A glutamate on a short strand marks this site on the PqqD family protein from Entotheonella. The starting nanobody gathers its CDR2 loop around that acid, while CDR3 follows another strand toward a helix.

Target sequence: MQTSLPRQVIPKTDVLFQPLNGESILLNLYTEQYYSLDDVGTRMWELFKAHGHVDTVIQHLLAVYNVEEGHLRRDLAVLIDHLVAAKLVTTEV

Starting nanobody: QVQLQESGGGLVQAGGSLRLSCAASGSIVSRNATGWYRQAPGKQRELVAAILRRGGTIYANSVKGRFTISRDNAANTVYLQMNSLKPEDTAVYYCNVFRSLGLPDAESYWGQGTQVTVSS

Structure prediction before any mutation:
Amino acid sequence: MQTSLPRQVIPKTDVLFQPLNGESILLNLYTEQYYSLDDVGTRMWELFKAHGHVDTVIQHLLAVYNVEEGHLRRDLAVLIDHLVAAKLVTTEV
Amino acid sequence: QVQLQESGGGLVQAGGSLRLSCAASGSIVSRNATGWYRQAPGKQRELVAAILRRGGTIYANSVKGRFTISRDNAANTVYLQMNSLKPEDTAVYYCNVFRSLGLPDAESYWGQGTQVTVSS
């Protein structure tokens, strides 16, 4: 399976993030659309804000979660695709 | 298909109370974040309250301390208890299931709305 992850994921500045007990709500201020993230997705979002570089995010997630790297990469790919489609992030290859 | 049906709206005097209900088909309420939005004439739709999958709640500043969101997972129903109502609360209130970005096929769903009118 050739699903490449971008090198960087950069949250846009016009996105409001409301974390609550490990879950969160995101609001795209430009489109006025709301989205939710479960606890794993919220952690991924926080790491993108903190680091931006996908390889660094993967390293942090593997240190915390007992998960196979290939599975993690597939989950990240799904979330990143959704974040791009919702216009919540930009990416750099 | 998910269907959401709001009820409990009506006309009430300022200071009064109403309880809105949102009945959903299936088990959508227990598995998703859900919320209440409102839209007054000529205004943008705004989030009033949300309840997340694990039960955390979020409120707009304008309703904190007056409104309470809750749910009954067995009945697949979300509620909005509205106390100390003000004329500014007059709006059509909508129930919504949030789109979850972590799920491959998750979609957002809206009810048709219920009118709340608060007279002075």

Numbering runs sequentially along each chain, not by an antibody scheme. All structures and outcomes here are computed predictions, untested by experiment. Each round edits the baseline, the best design so far.

## Round 1: R53D

R53D reverses a CDR2 charge that forms a salt bridge with target E23. Predicted binding is essentially unaffected. D53 places like charge beside E23 but hydrogen-bonds to it through the backbone, suggesting that the bridge is dispensable. The baseline stays.

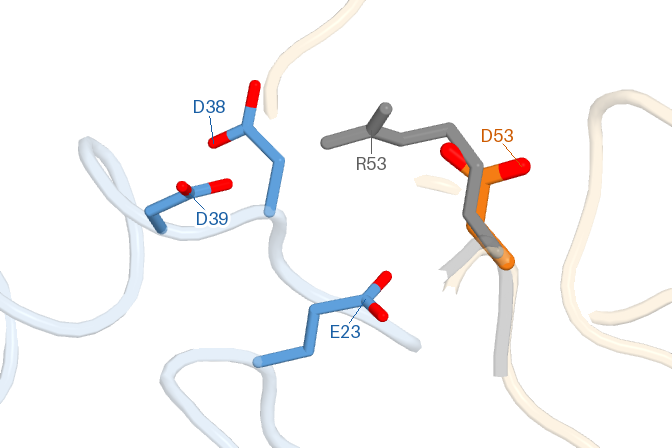
R53D near target E23, D38 and D39, with the old side chain gray, the new one orange and target residues blue. Each close-up shows one of several predicted models, with close polar atoms joined by dashes; some don't hold up in repeat predictions, and the text doesn't count them.

## Round 2: L52N+I58T

In CDR2, L52 rests against target L20, E23 and I25, and I58 against Q18 and I25. If L52N+I58T goes ahead, the baseline is expected to remain much the better binder. The variant finds no reliable docking, perhaps because polar side chains cover the greasy L20 and I25 poorly.

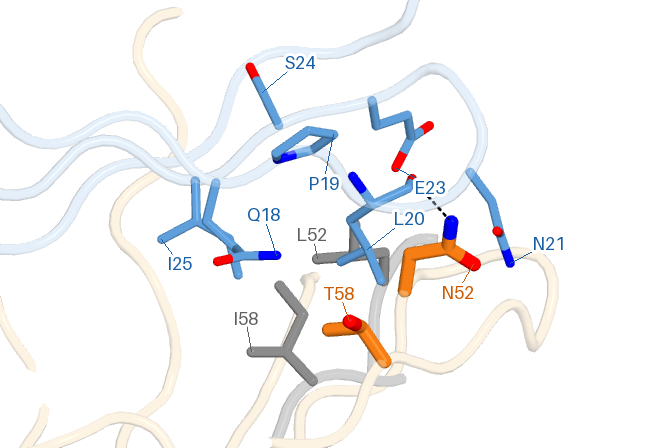
L52N+I58T beside target Q18, L20, E23 and I25.

## Round 3: S100Q

S100Q lengthens a CDR3 residue that only grazes target S36. The result is likely a far better binder. Q100 reaches target D38 and hydrogen-bonds to it, while binder P104 settles against target V78. A neutral donor with enough reach appears to suit this acid. S100Q joins the baseline.

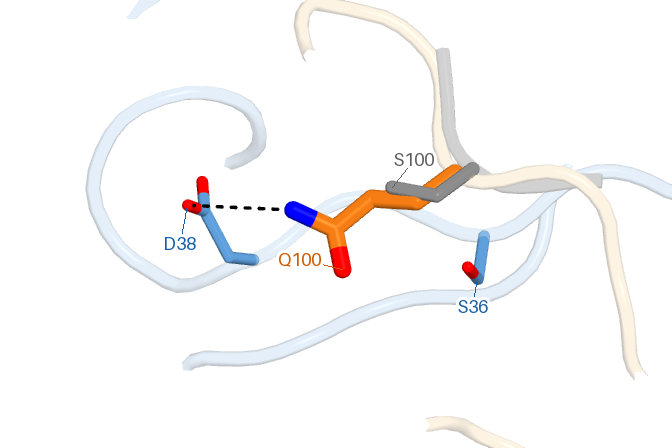
S100Q with target S36 and D38.

## Round 4: F98Y

F98Y adds a hydroxyl to the CDR3 ring lying against target I25, Y34 and Y35. Predicted binding is greatly diminished. Y98 keeps I25 and Y34, trading Y35 for S36, but gains no hydrogen bond to the target. The cost may come from burying an unpaired polar group. F98 stays.

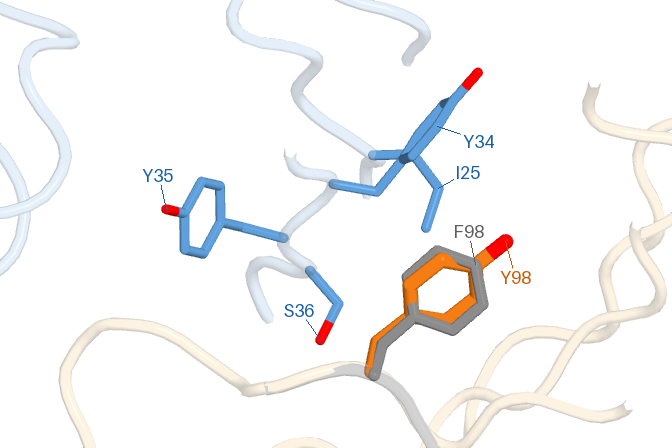
F98Y among target I25, Y34, Y35 and S36.

## Round 5: L52N+G102T

L52 covers target L20, E23 and I25, and the backbone of G102 in CDR3 hydrogen-bonds to target H82. With L52N+G102T, the baseline is predicted to remain the better binder. N52 swaps its packing for a bond to the L20 backbone. T102 bonds to target D38, while Q100 loses its own bond there. The new polar contacts apparently fail to repay those given up.

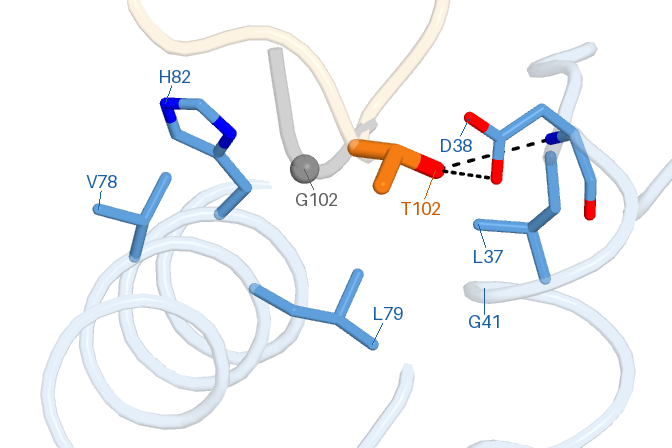
G102T near target L37, D38 and H82.

## Round 6: F98D+R99K

F98D+R99K alters the ring against target I25, Y34 and Y35, and an arginine whose backbone pairs with target S36. This is likely a far poorer binder, and no dependable complex emerges. Charge on a hydrophobic patch is the more plausible culprit, though the edits are not separated.

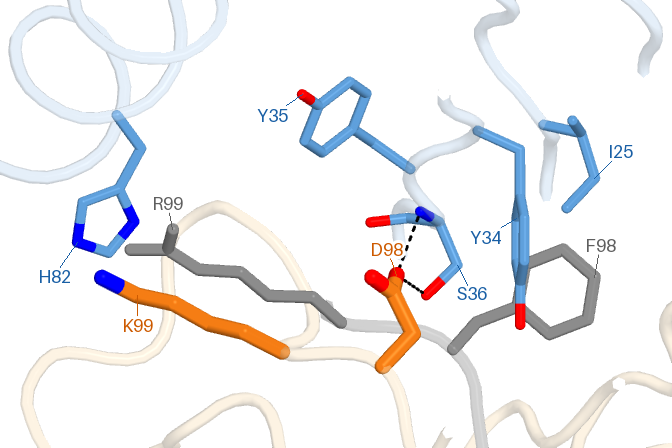
F98D+R99K beside target I25, Y34, Y35 and S36.

## Round 7: L52M+G56S

L52M+G56S changes the leucine over target L20, E23 and I25, and a CDR2 glycine that brushes L20 and N21. Modelled binding is enhanced. M52 keeps the leucine's partners and adds target S24, while S56 nestles against L20. Fuller coverage may explain the gain, and both edits are carried forward.

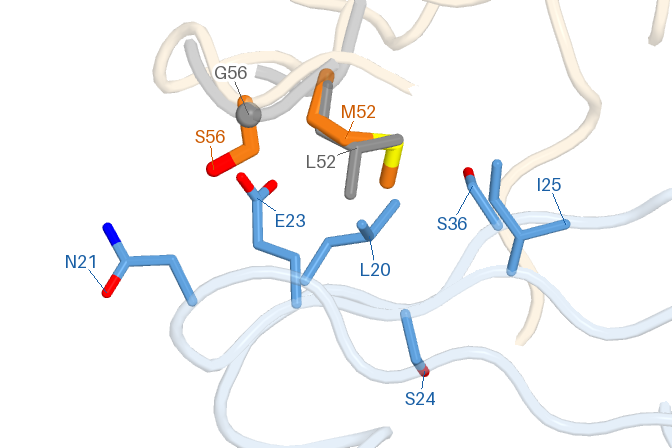
L52M+G56S with target L20, N21, E23, S24 and I25.

## Round 8: L101Y+G102P

L101 lies against target Y35 and H82 and pairs backbones with S36, while G102 bonds to H82. Should L101Y+G102P go ahead, the baseline is expected to bind far better. The model cannot place the variant with confidence. Tyrosine may crowd the site, and proline restricts the backbone and lacks an amide hydrogen.

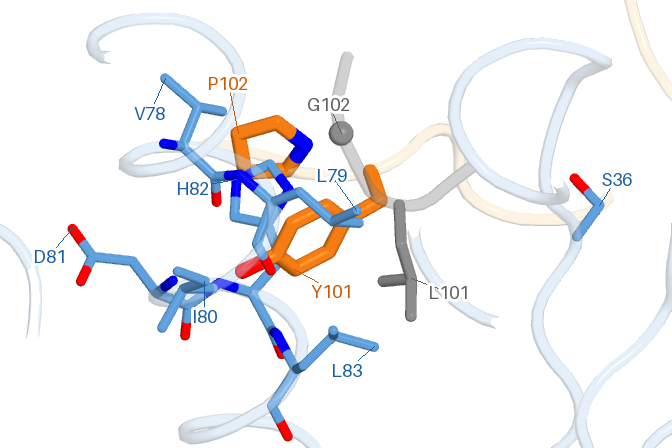
L101Y+G102P laid onto the earlier design's pose, near target S36, L79 and H82.

## Round 9: F98M+Q100R

F98M+Q100R replaces the ring over target I25, Y34 and Y35, and the glutamine bonded to target D38. The variant is likely on par with the baseline. M98 retains I25 and Y34, but R100 merely skims D38. Binder R53 gains a salt bridge to target D39, and R99 a hydrogen bond to target H82, which may compensate. Neither edit is kept.

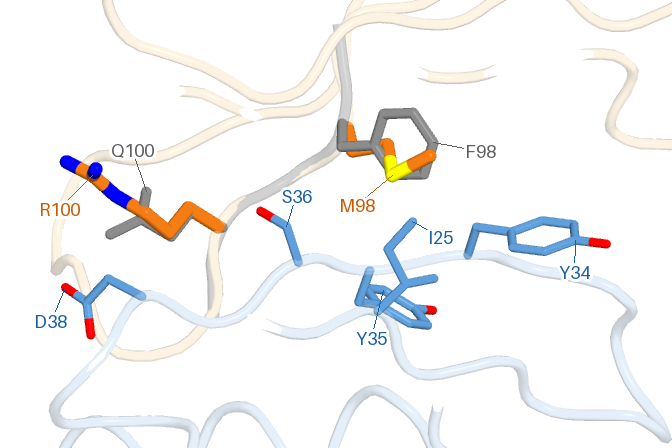
F98M+Q100R with target I25, Y34, S36 and D38.

## Round 10: M52V

M52V shortens the side chain spanning target L20, E23, S24 and I25. Predicted binding is about unchanged. V52 gives up only S24, so hydrophobic character seems to matter more here than length. The baseline keeps M52.

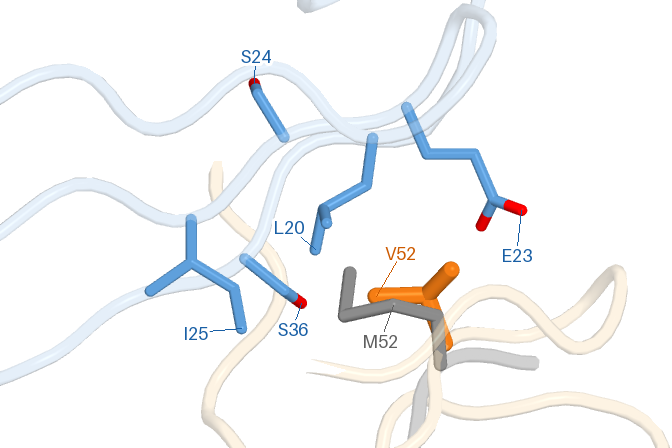
M52V beside target L20, E23, S24 and I25.

## Round 11: S56W

S56 sits against target L20. If S56W is made, the baseline is predicted to be the better binder by a wide margin. No credible binding arrangement results, possibly because the indole is too bulky for this spot.

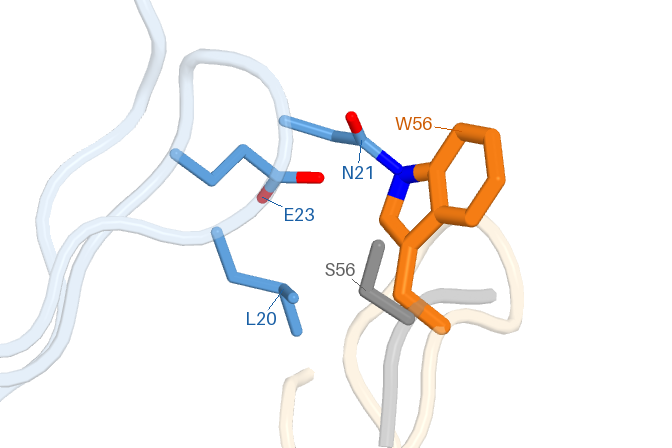
S56W near target L20, N21 and E23.

## Round 12: R53H+T57R+L103G

R53 forms a salt bridge with target E23, while T57 and L103 have only glancing contact with target L20 and H82, respectively. R53H+T57R+L103G likely gives a far poorer binder. H53 still leans on E23, R57 finds no lasting partner, and G103 stays marginal. Q100 loses target D38 and P104 loses target V78, hinting that CDR3 loosens, though no single edit can be blamed.

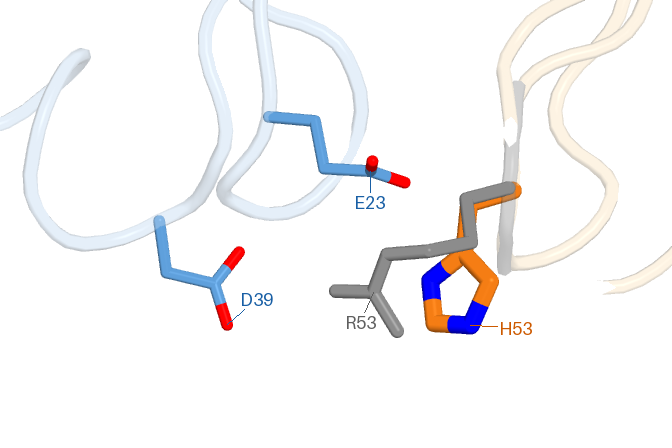
R53H with target E23 and D39.

## Round 13: I28P+R54N+I58L

Here I28P+R54N+I58L is examined. I28 in CDR1 has no stable target contact, and I58 touches target Q18. R54 hydrogen-bonds to target N21 and E23 and forms salt bridges with E23 and D39. Predicted binding is enhanced. N54 gives up the bridges but bonds to the backbones of both L20 and N21, L58 adds contact with L20, and P28 remains uninvolved. Binder R53 shifts its bridge to target D38. A closer CDR2 fit may be responsible, and all three edits enter the baseline.

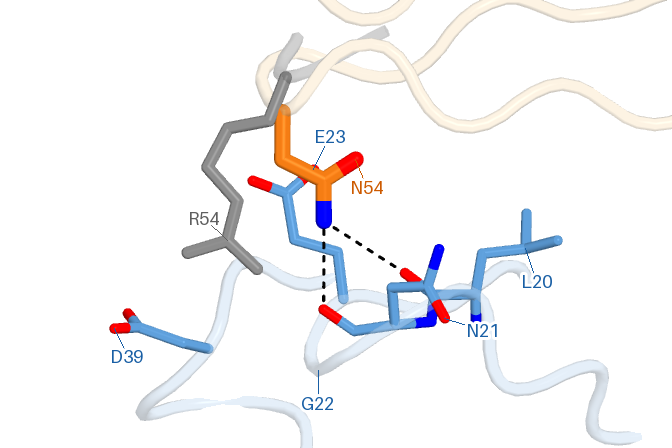
R54N beside target L20, N21, E23 and D39.

## Round 14: F98L+R99K+G102V

F98 contacts target I25, Y34 and S36, R99 contacts Y35 and S36, and G102 bonds to H82. Against F98L+R99K+G102V, the baseline is expected to bind far better. K99 preserves the backbone pairing, but L98 loses Y34. V102 leaves H82 for target D38, and Q100's bond there disappears. Poorer packing and a displaced loop could both contribute.

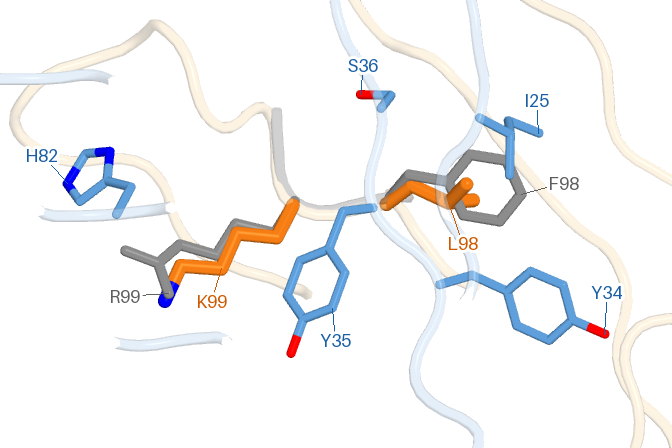
F98L+R99K with target I25, Y34, Y35 and S36.

## Round 15: N54G+G102F

N54G+G102F removes the amide bonded to the target backbone at L20 and N21, and enlarges the glycine bonded to target H82. This is likely a far poorer binder. G54 retains only a backbone bond to target E23, while F102 meets target L37, G41, M44 and L79. The added hydrophobic contact may not offset the lost hydrogen bonds, or may strain the loop.

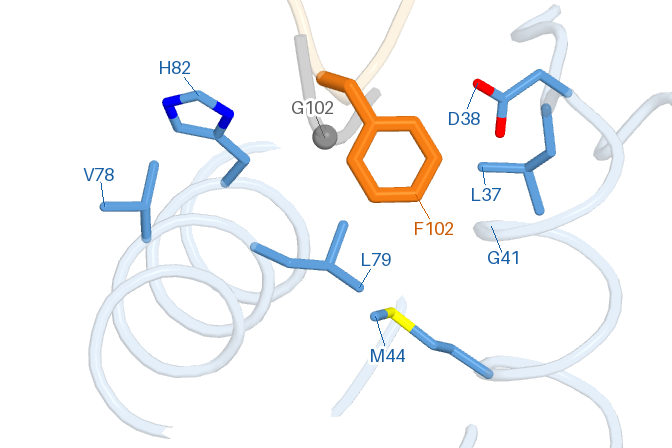
G102F among target L37, G41, M44 and L79.

## Round 16: P104F

P104F replaces the CDR3 proline resting on target V78. Modelled binding is sharply diminished. F104 makes no consistent target contact, and binder R53 and Q100 both lose their bonds to target D38. Proline probably shapes the loop as well as touching the helix.

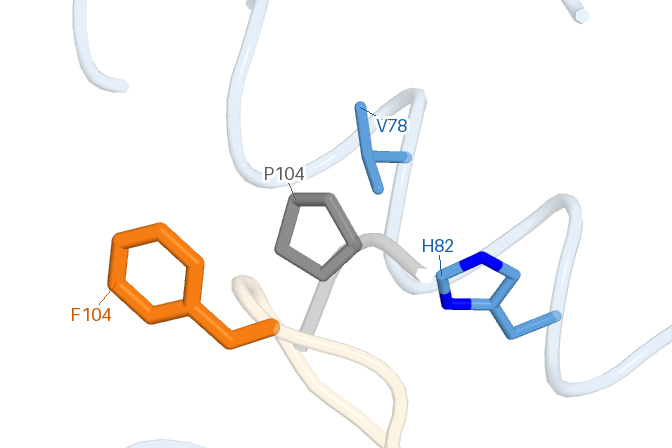
P104F near target V78 and H82.

## Round 17: A50V+Q100D

A50 in CDR2 lightly touches target I25, and Q100 bonds to target D38. If A50V+Q100D goes ahead, the baseline is predicted to stay the better binder. V50 remains marginal, while D100 sets negative charge beside D38 and binder R53 loses its bridge there. Repulsion is a reasonable explanation, although the valine could contribute.

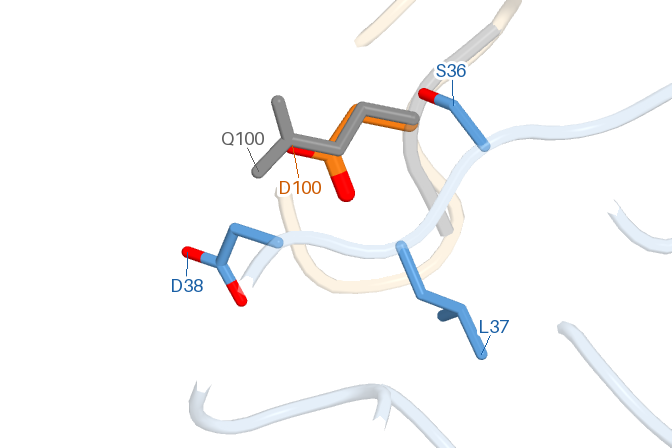
Q100D with target S36, L37 and D38.

## What the target favors

The best design is the baseline from round 13, carrying I28P+L52M+R54N+G56S+I58L+S100Q. It is predicted to bind far better than the starting nanobody, with a confidently modelled interface.

Final sequence: QVQLQESGGGLVQAGGSLRLSCAASGSPVSRNATGWYRQAPGKQRELVAAIMRNGSTLYANSVKGRFTISRDNAANTVYLQMNSLKPEDTAVYYCNVFRQLGLPDAESYWGQGTQVTVSS

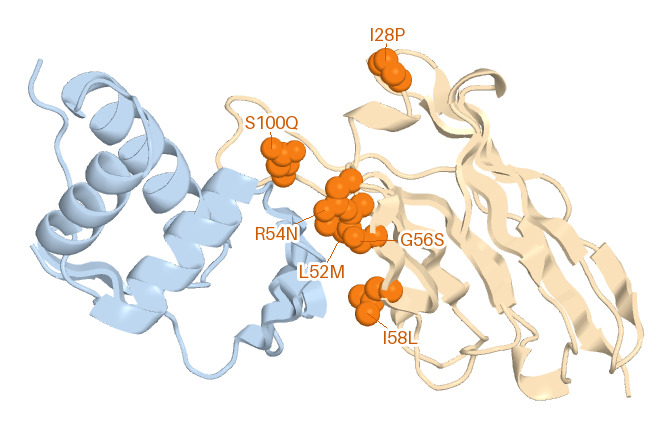
The final complex, with the target pale blue, the binder pale orange and side chains that differ from the start as orange spheres.

In CDR2, the predictions favor hydrophobic side chains at 52 and 58 over the target surface formed by Q18, L20 and I25, a small residue at 56, and asparagine at 54 to meet the target backbone. Salt bridges to target E23 appear optional. Framework Y37 and L47, never varied, rest against target Y34.

In CDR3, they favor phenylalanine at 98 over target I25 and Y34, with methionine a possible substitute. The backbones of R99 and L101 pair with target S36, glutamine at 100 reaches D38, and G102 and P104 meet the helix at H82 and V78.

The predictions disfavor tyrosine at 98, tryptophan at 56 and phenylalanine at 104. Less certainly, because these edits come in combinations, they also disfavor asparagine at 52, acids at 98 or 100, and any of the tested replacements for G102.